The target was a tRNA (cytidine(56)-2'-O)-methyltransferase from archaea, possibly a single domain of it: MRIEVLRLGHRFARDKRISTHLGLVSRAFGADKLVMDVHDPHVEDSIQQVVSEWGGSFTVSSTIDWRKYIRDFDGDSIHLTMYGININKAPELALSGNRDKLVVLGGKKVPSEVYQLADYNIAVGNQPHSEVAALAVYLDRLYKGLELDKEFGGGKKIIPQEHGKRVEG

The binder was a nanobody, a one-domain antibody fragment, numbered here straight along its chain: QVQLVESGGGLVQPGGSLRLSCAASGSISSMKIVGWYRQAPGEQRESVASMKRTGSTNYADSVKGRFTISRDNAKNTVALQMNSLKPEDTAVYYCHAYTVEGESASLYWGQGTQVTVSS

The predicted pose of the binder on its target:
């Protein structure tokens, strides 16, 4: 199963931190790719730096036509929105590993067309909160927690400690 | 508000066939996703087959090649043709619809129809 994350509505002045965090969460929680609707080299370079140091095959890119990207994706498209069907009541297909997933996120004002283009509109709770949290919870539900045991094989590695910090590499 | 009513369940021997039908109060062709779920006693409800408004279908691995989902816009029904039935197909089968109007998404379920496969 391949998982891609599409973030809509990236703003150069205001969204570098959140788009970078979405990339890092996407990687750490088992997704394969972040796609943005705007090319921002600072965000892309920041994510690529993490991949080069900590390992894995995660990629980041942009698209000039996000409507076509959603429409043409070979798999299920999942729009994470607080207005969607609660994840605890969601159709099993939105949470199953039988098809590839495109997880669609947006800032405050995604076009309403996204609700029609995506196969499912899912709420990680029907309350306002962070899209980073929604992504993490959705991915964890999809992988049933097993993604958190993934090994990345990078030059740097955390060695878990009961007390303190240990990094090798 | 959409109502879904299943029919066509029953008792059948292994290797037999059944056709389930789901009648809808709303237009089936306008629903974003229609499909069939099943639940055996003590188990979670699982997806069996689904069809997007575009006609794209999806099947559970356990039923691929044996089950076929279809829709009939003239009769306003969704059907599940079930062939080569096995005892493990025994469950309550539910018709399901997912709709989106503007930005409002809704799920609808039928009451279910029992399918029993036994020798």

Every structure, contact and verdict below was calculated by computer, not measured. Whether any of these designs really binds is unknown.

The site on the target combined greasy, aromatic and charged patches. Target Ile85, Pro91 and Leu93 offered nonpolar surface, Tyr115 and Tyr120 offered aromatic rings, and Asp76 and Asp119 were acidic, with the basic Arg99 close by. In the starting model, the CDR1 and CDR2 loops of the binder covered the acidic side, while CDR3 lay along the aromatic and greasy parts. Lys32 in CDR1 used its side chain to hydrogen-bond to the backbone of target Gln116 and Ala118.

Each mutant was built on the parent sequence, meaning the best design up to that point. Try to guess each outcome before reading it.

### Mutant 1: A105P

Position 105 sits in CDR3. The parent's Ala105 rested against target Ile85 and little else.

The binder was altered by A105P, and its predicted grip on the target was thereby tightened. Pro105 still covered Ile85 and now also touched target Gly84 and Asn121. Proline is larger than alanine, yet still nonpolar and more rigid, which probably suited this surface. A105P entered the parent sequence.

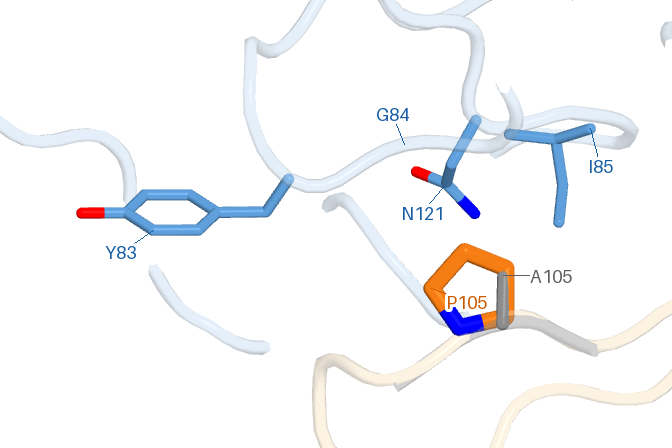
Close-up of A105P, with the old side chain gray, the new one orange, and target residues Tyr83, Gly84, Ile85 and Asn121 blue. Throughout, dashed lines are the polar contacts of just the one model drawn; some don't hold up in repeat predictions, and the text doesn't count them.

### Mutant 2: H96Y/Y98K/G102D

All three changes fell in CDR3. His96 only grazed target Pro91. Tyr98 lay against target Tyr120 and hydrogen-bonded to Asn121, both to its side chain and to its backbone. Gly102 gave a backbone hydrogen bond to Gln116.

Were H96Y/Y98K/G102D made, recognition of the target was predicted to deteriorate badly. The model found no dependable placement for this mutant, so its new contacts cannot be read. Lysine has no aromatic ring to set against Tyr120, a plausible part of the loss, but the three changes cannot be separated. The parent sequence stood.

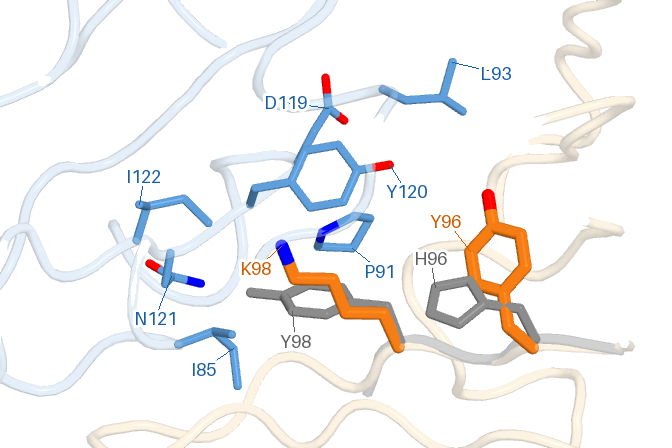
Close-up of Y98K and H96Y laid onto the earlier design's pose, with target residues including Pro91, Tyr120 and Asn121.

### Mutant 3: E101R/L107A

Both positions are in CDR3. Glu101 made only light contact with target Gln116, whereas Leu107 was well set against Ile85 and Pro91.

When E101R/L107A was applied, contact with the target was expected to weaken severely. Arg101 touched Gln116 as lightly as glutamate had. Ala107 kept only a faint contact with Ile85 and Pro91, although His96 now leaned on Pro91. The smaller side chain at 107 probably left greasy surface uncovered, but this pair does not prove it. The parent sequence was kept.

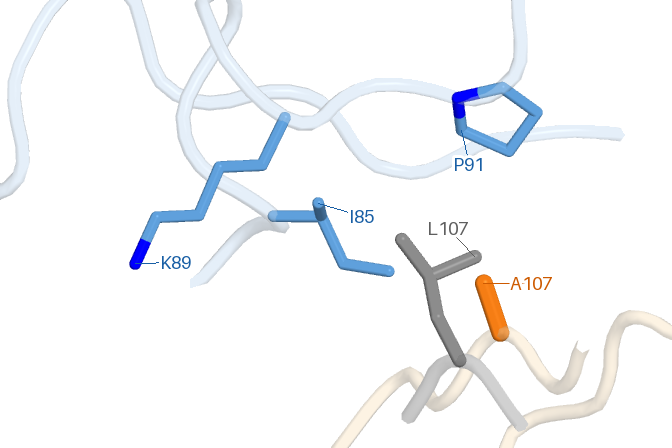
Close-up of L107A, with target residues Ile85, Lys89 and Pro91.

### Mutant 4: I33K/S50R/S56T

Ile33, in CDR1, lay against target Asp119 and Tyr120. In CDR2, Ser50 brushed Leu93 and Ser56 brushed Arg99.

Binder with I33K/S50R/S56T: a weaker predicted hit than the parent sequence. This came despite new salt bridges, from Lys33 to Asp119 and from Arg50 to Asp76. Arg50 also hydrogen-bonded to Tyr120, but it sat near the like-charged Arg99. Meanwhile Ser47 lost its contacts with Glu92 and Leu93, and Lys52 its hydrogen bond to the backbone of Gly75. The added charges may not have repaid those losses. The parent sequence stayed.

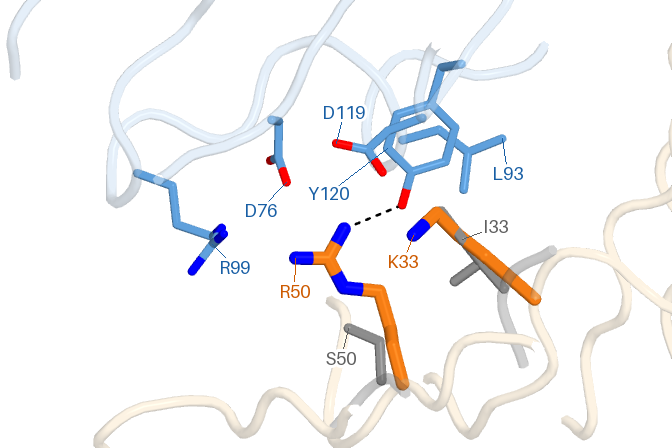
Close-up of I33K and S50R, with target residues Asp76, Leu93, Arg99, Asp119 and Tyr120.

### Mutant 5: S50P/N58G

Both positions belong to CDR2. Ser50 skimmed target Leu93, and Asn58 lay against Arg99.

The binder was altered by S50P/N58G, and its modelled grip on the target was thereby loosened. Pro50 settled on Leu93, but Ser47 lost its own hold there, and Gly58 had no steady contact. Glycine has no side chain to reach across with, which may explain part of the drop. The parent sequence was unchanged.

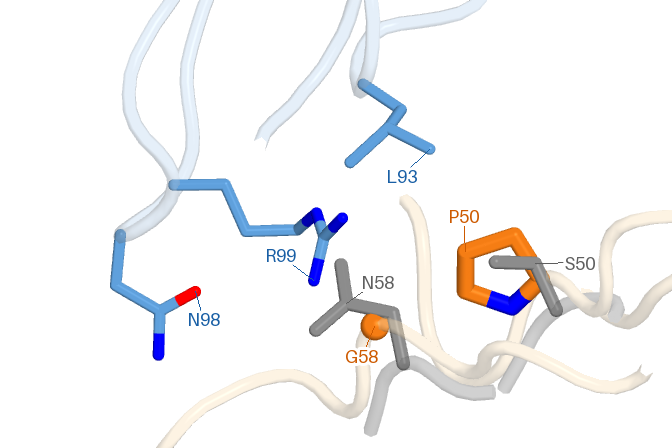
Close-up of N58G and S50P, with target residues Leu93, Asn98 and Arg99.

### Mutant 6: S50R/V100I

Ser50, in CDR2, still only skimmed Leu93. Val100, in CDR3, rested on target Tyr115 and Gln116 and made a backbone hydrogen bond to Gln116.

Were S50R/V100I made, recognition of the target was predicted to continue about the same. Arg50 formed a salt bridge with Asp76, hydrogen-bonded to Tyr120 and covered Leu93, again close to Arg99. Ile100 kept its packing but lost the backbone hydrogen bond. Gains and losses may have cancelled out. The parent sequence was retained.

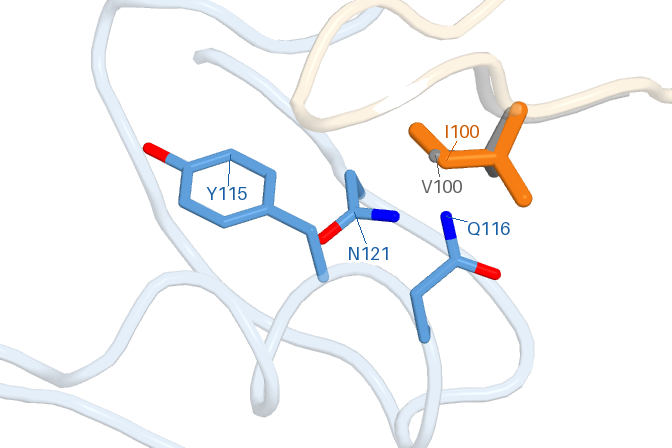
Close-up of V100I, with target residues Tyr115, Gln116 and Asn121.

### Mutant 7: I33Y/Y98S

Ile33 in CDR1 touched target Asp119 and Tyr120. Tyr98 in CDR3 shared Tyr120 and held Asn121 by hydrogen bonds.

When I33Y/Y98S was applied, contact with the target was expected to weaken greatly. No trustworthy placement emerged, so the new contacts are unknown. Serine is small and has no ring, so it could hardly replace Tyr98 against Tyr120, though I33Y may have contributed. The parent sequence remained.

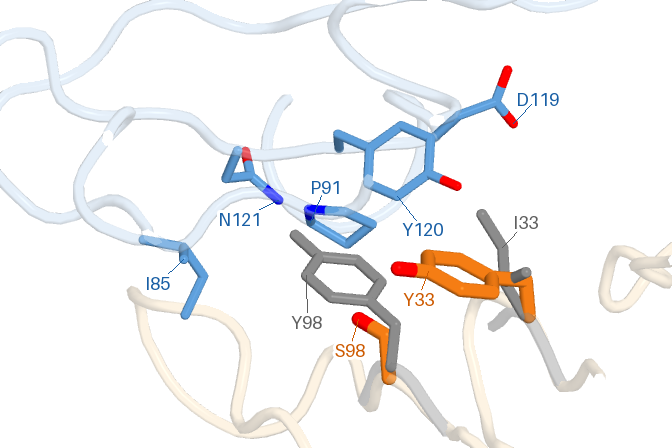
Close-up of Y98S and I33Y laid onto the earlier design's pose, with target residues including Asp119, Tyr120 and Asn121.

### Mutant 8: K52M/Y98T

Lys52, in CDR2, formed salt bridges with target Asp76 and Asp119 and hydrogen-bonded to the backbone of Gly75, despite having Arg99 nearby. Tyr98 held Tyr120 and Asn121 as before.

Binder with K52M/Y98T: a far weaker predicted hit than the parent sequence. The model again gave no reliable position. Methionine carries no charge to answer the two acids, and threonine has no ring. Either change could have done the damage. The parent sequence held.

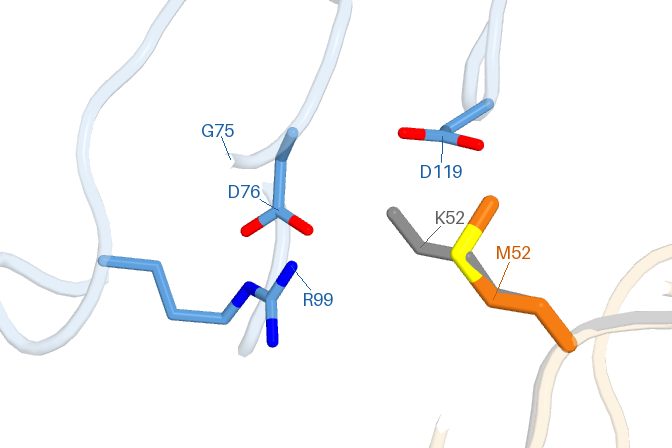
Close-up of K52M laid onto the earlier design's pose, with target residues Gly75, Asp76, Arg99 and Asp119.

### Mutant 9: P105V/L107Y

These CDR3 neighbours covered the greasy end of the site. Pro105 touched target Gly84, Ile85 and Asn121, and Leu107 touched Ile85 and Pro91.

The binder was altered by P105V/L107Y, and its computed grip on the target was thereby loosened drastically. The model could not place the mutant with confidence. Tyrosine is bulkier and more polar than leucine and may have fitted poorly, but the pair leaves the cause open. The parent sequence was not replaced.

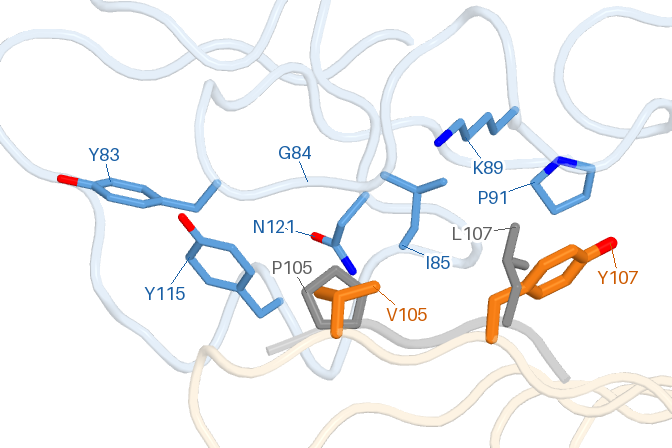
Close-up of P105V and L107Y, with target residues including Gly84, Ile85, Pro91 and Asn121.

### Mutant 10: I33R/S50T/T54N

Ile33, in CDR1, lay against target Asp119 and Tyr120. In CDR2, Ser50 skimmed Leu93, and Thr54 had no steady contact.

Were I33R/S50T/T54N made, recognition of the target was predicted to improve. Arg33 lay along Leu93 and hydrogen-bonded to Tyr120, and His96 gained contact with Pro91. Thr50 and Asn54 behaved much like the residues they replaced. There were costs: Ser47 left Leu93, and Lys52 lost its links to Gly75 and Asp76. Arginine's long side chain probably helped by reaching both a greasy and a polar partner, though the three changes came together. All three joined the parent sequence.

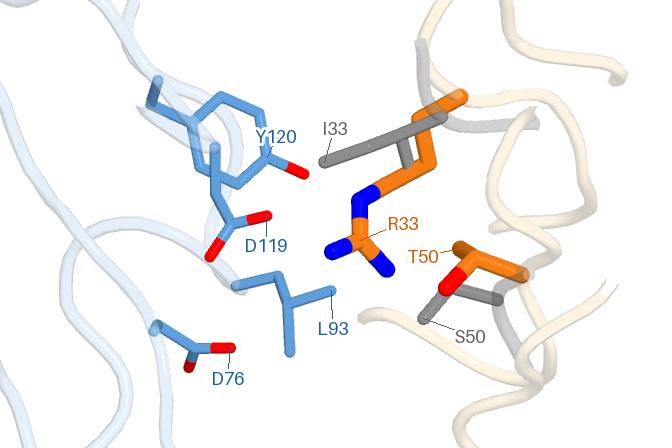
Close-up of I33R and S50T, with target residues Asp76, Leu93, Asp119 and Tyr120.

### Mutant 11: P105L

This was a single change in CDR3, where Pro105 touched target Gly84, Ile85 and Asn121.

When P105L was applied, contact with the target was expected to weaken drastically. No confident placement was found. Leucine is nonpolar too, so greasiness alone was evidently not enough. Its greater bulk and flexibility may have been the trouble. The parent sequence kept its proline.

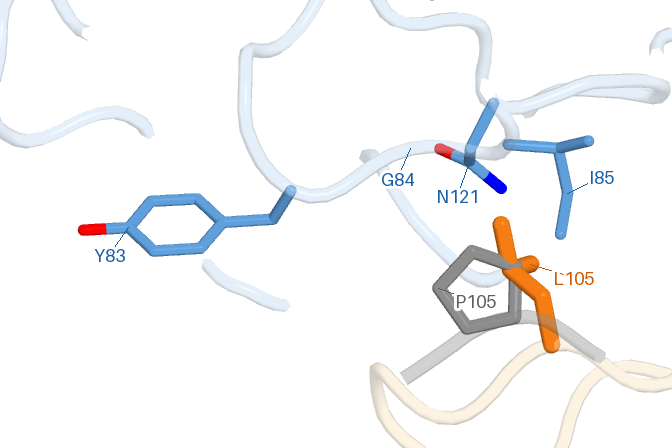
Close-up of P105L, with target residues Tyr83, Gly84, Ile85 and Asn121.

### Mutant 12: R53I/P105D/L107P

Arg53, in CDR2, barely met target Gln116. Pro105 and Leu107, in CDR3, covered the greasy end around Ile85.

Binder with R53I/P105D/L107P: a far weaker predicted hit than the parent sequence. Once more the new contacts could not be resolved. Aspartate puts a charge beside nonpolar Ile85, a likely handicap, but no single change can be blamed. The parent sequence was kept.

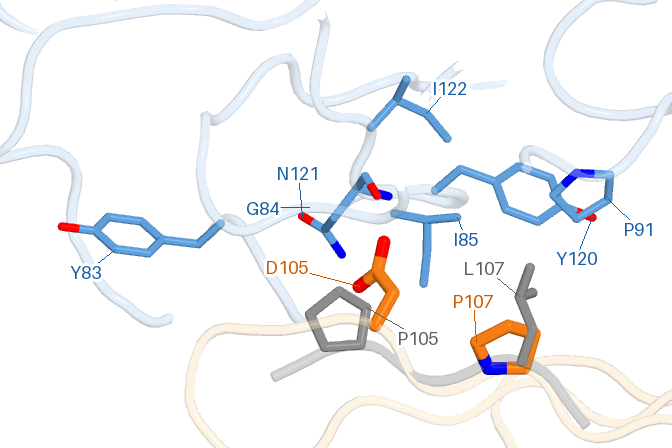
Close-up of P105D and L107P laid onto the earlier design's pose, with target residues including Gly84, Ile85, Pro91 and Asn121.

### Mutant 13: E101V

Glu101, in CDR3, made only a light contact with target Gln116.

The binder was altered by E101V, and its predicted grip on the target was thereby kept about as it was. Val101 touched Gln116 just as lightly. With so little contact at stake, swapping a charge for a small nonpolar group probably mattered little. The parent sequence stayed as it was.

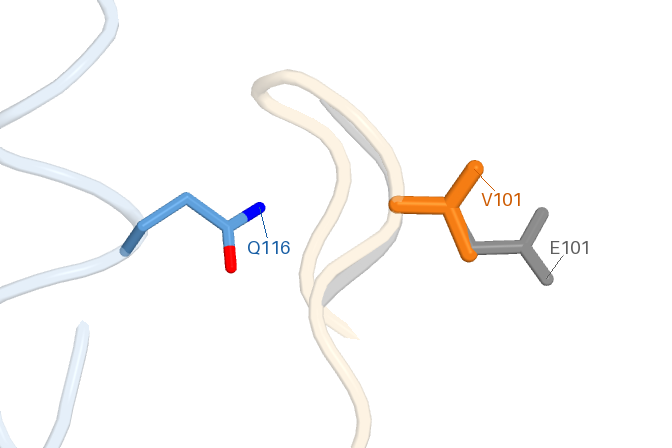
Close-up of E101V, with target residue Gln116.

### Mutant 14: T99S

Thr99, in CDR3, had no steady contact with the target.

Were T99S made, recognition of the target was predicted to continue essentially unaltered. Ser99 made no steady contact either. Lys52 no longer sat close to Arg99, but that brought no clear benefit. The two side chains are small and polar, and neither met the target. The parent sequence was retained.

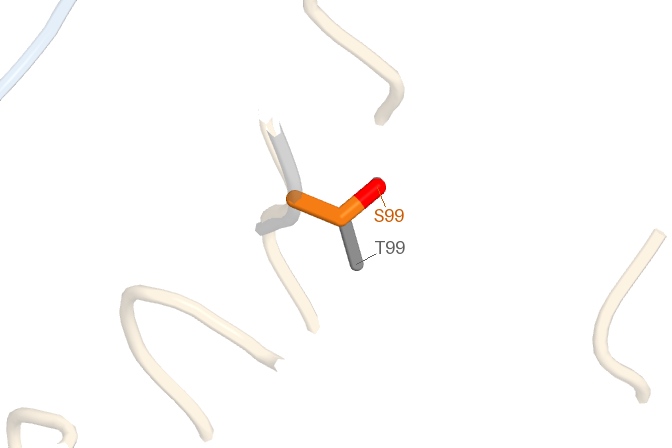
Close-up of T99S, with no target residue close enough to be drawn.

### Mutant 15: E103Y/S106N

Both positions are in CDR3. Glu103 hydrogen-bonded to target Ser112 and lay against Ser112 and Tyr115. Ser106 just met Ile85.

When E103Y/S106N was applied, contact with the target was expected to weaken. Tyr103 still covered Ser112 and Tyr115 but without the hydrogen bond, and Asn106 changed little. Elsewhere, His96 left Pro91 and Gly102 lost its backbone hydrogen bond to Gln116. The lost polar contacts may explain the decline. The parent sequence was unchanged.

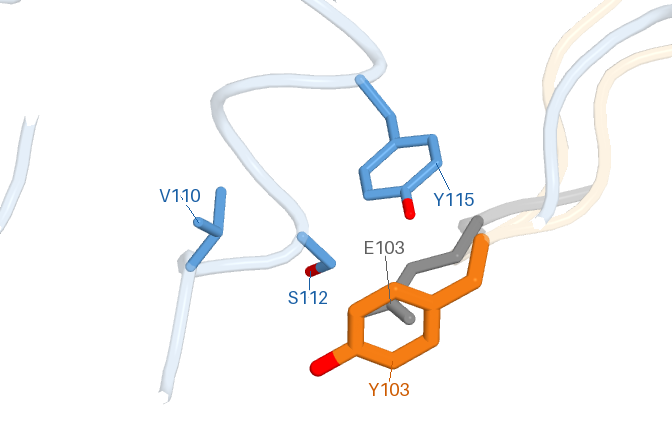
Close-up of E103Y, with target residues Val110, Ser112 and Tyr115.

### Mutant 16: R33K

This change tested one basic residue against another in CDR1. Arg33 lay on target Leu93 and hydrogen-bonded to Tyr120.

Binder with R33K: a weaker predicted hit than the parent sequence. Lys33 turned to Asp119 and Tyr120 and formed a salt bridge with Asp119. In exchange, Asn58 lost Leu93, His96 lost Pro91, and Gly102 lost its backbone hydrogen bond to Gln116. The new salt bridge probably did not make up for these losses. Arg33 stayed in the parent sequence.

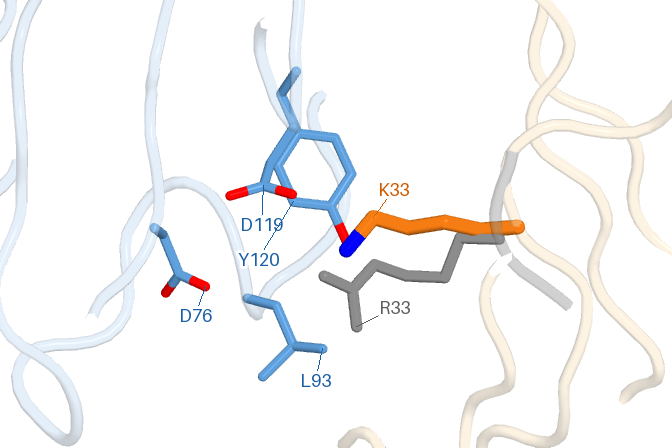
Close-up of R33K, with target residues Asp76, Leu93, Asp119 and Tyr120.

### Mutant 17: N58W

Asn58, in CDR2, now rested on target Leu93.

The binder was altered by N58W, and its modelled grip on the target was thereby loosened. Trp58 also covered Leu93, but Arg33 moved from Leu93 to Tyr120, and framework Tyr37 lost Pro91. The large ring system may have crowded its neighbours. The parent sequence kept Asn58.

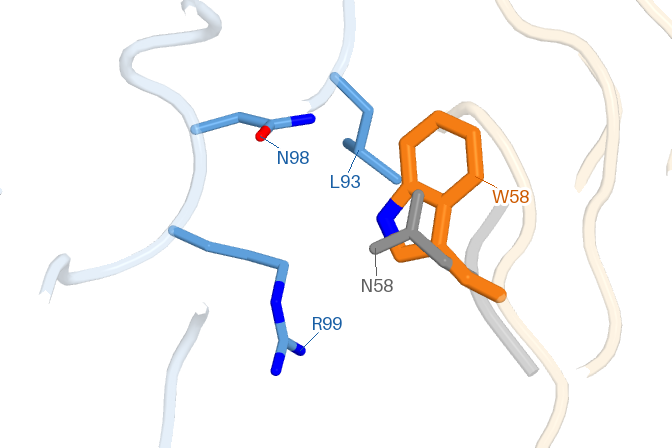
Close-up of N58W, with target residues Leu93, Asn98 and Arg99.

### Mutant 18: N58L/E101V

Asn58 touched target Leu93, and Glu101 lightly met Gln116.

Were N58L/E101V made, recognition of the target was predicted to improve. Leu58 covered both Leu93 and Arg99, Ser47 regained Leu93, and Val101 met Gln116 as lightly as before. Since E101V alone had made little difference, N58L probably brought most of the gain, perhaps by setting a nonpolar side chain of moderate size against Leu93. Both changes entered the parent sequence.

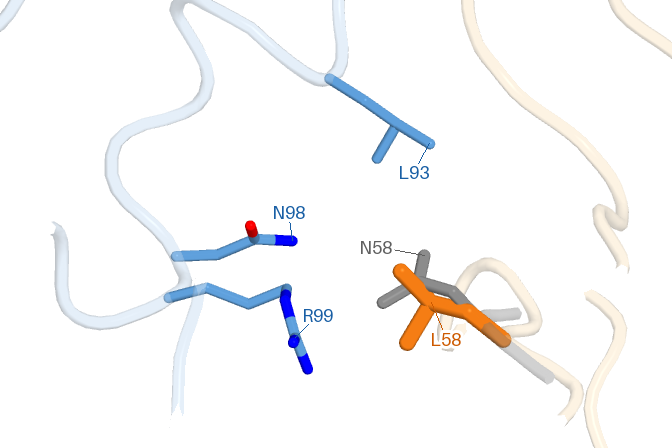
Close-up of N58L, with target residues Leu93, Asn98 and Arg99.

### The best design

The last parent sequence was the best of the series, predicted to be a far stronger binder than the starting design: QVQLVESGGGLVQPGGSLRLSCAASGSISSMKRVGWYRQAPGEQRESVATMKRNGSTLYADSVKGRFTISRDNAKNTVALQMNSLKPEDTAVYYCHAYTVVGESPSLYWGQGTQVTVSS

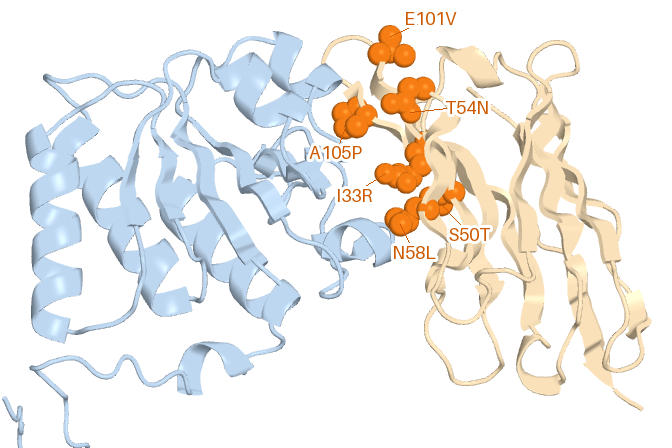
The whole final complex, with the target pale blue, the binder pale orange, and the side chains that differ from the start shown as orange spheres.

### What this target wants from a binder

The predictions favor a compact, rigid, nonpolar residue at 105, beside target Ile85. Proline beat alanine there, and leucine alone was far worse. Valine and aspartate also appeared only in failures, though in company.

At 33 they favor arginine, which reached Leu93 and Tyr120. Lysine in its place was worse, even with a salt bridge to Asp119. At 58 they favor a mid-sized nonpolar side chain against Leu93 and Arg99. Tryptophan was worse, and glycine was worse alongside S50P.

Other positions look important but were never tested alone. Every mutant that lost Tyr98, the aromatic partner of Tyr120 and Asn121, fell far behind, as did every one that lost Leu107, which covers Ile85 and Pro91. Keeping both is the cautious choice. So is keeping Lys52 to face Asp119, and Glu103 beside Ser112 and Tyr115.

Positions 99 and 101 seem tolerant, since T99S and E101V each changed little. Position 50 is unsettled, because its changes always came with others.

What to avoid, on these predictions, is extra bulk at 105 or 58, and trusting a new salt bridge to pay for contacts lost elsewhere.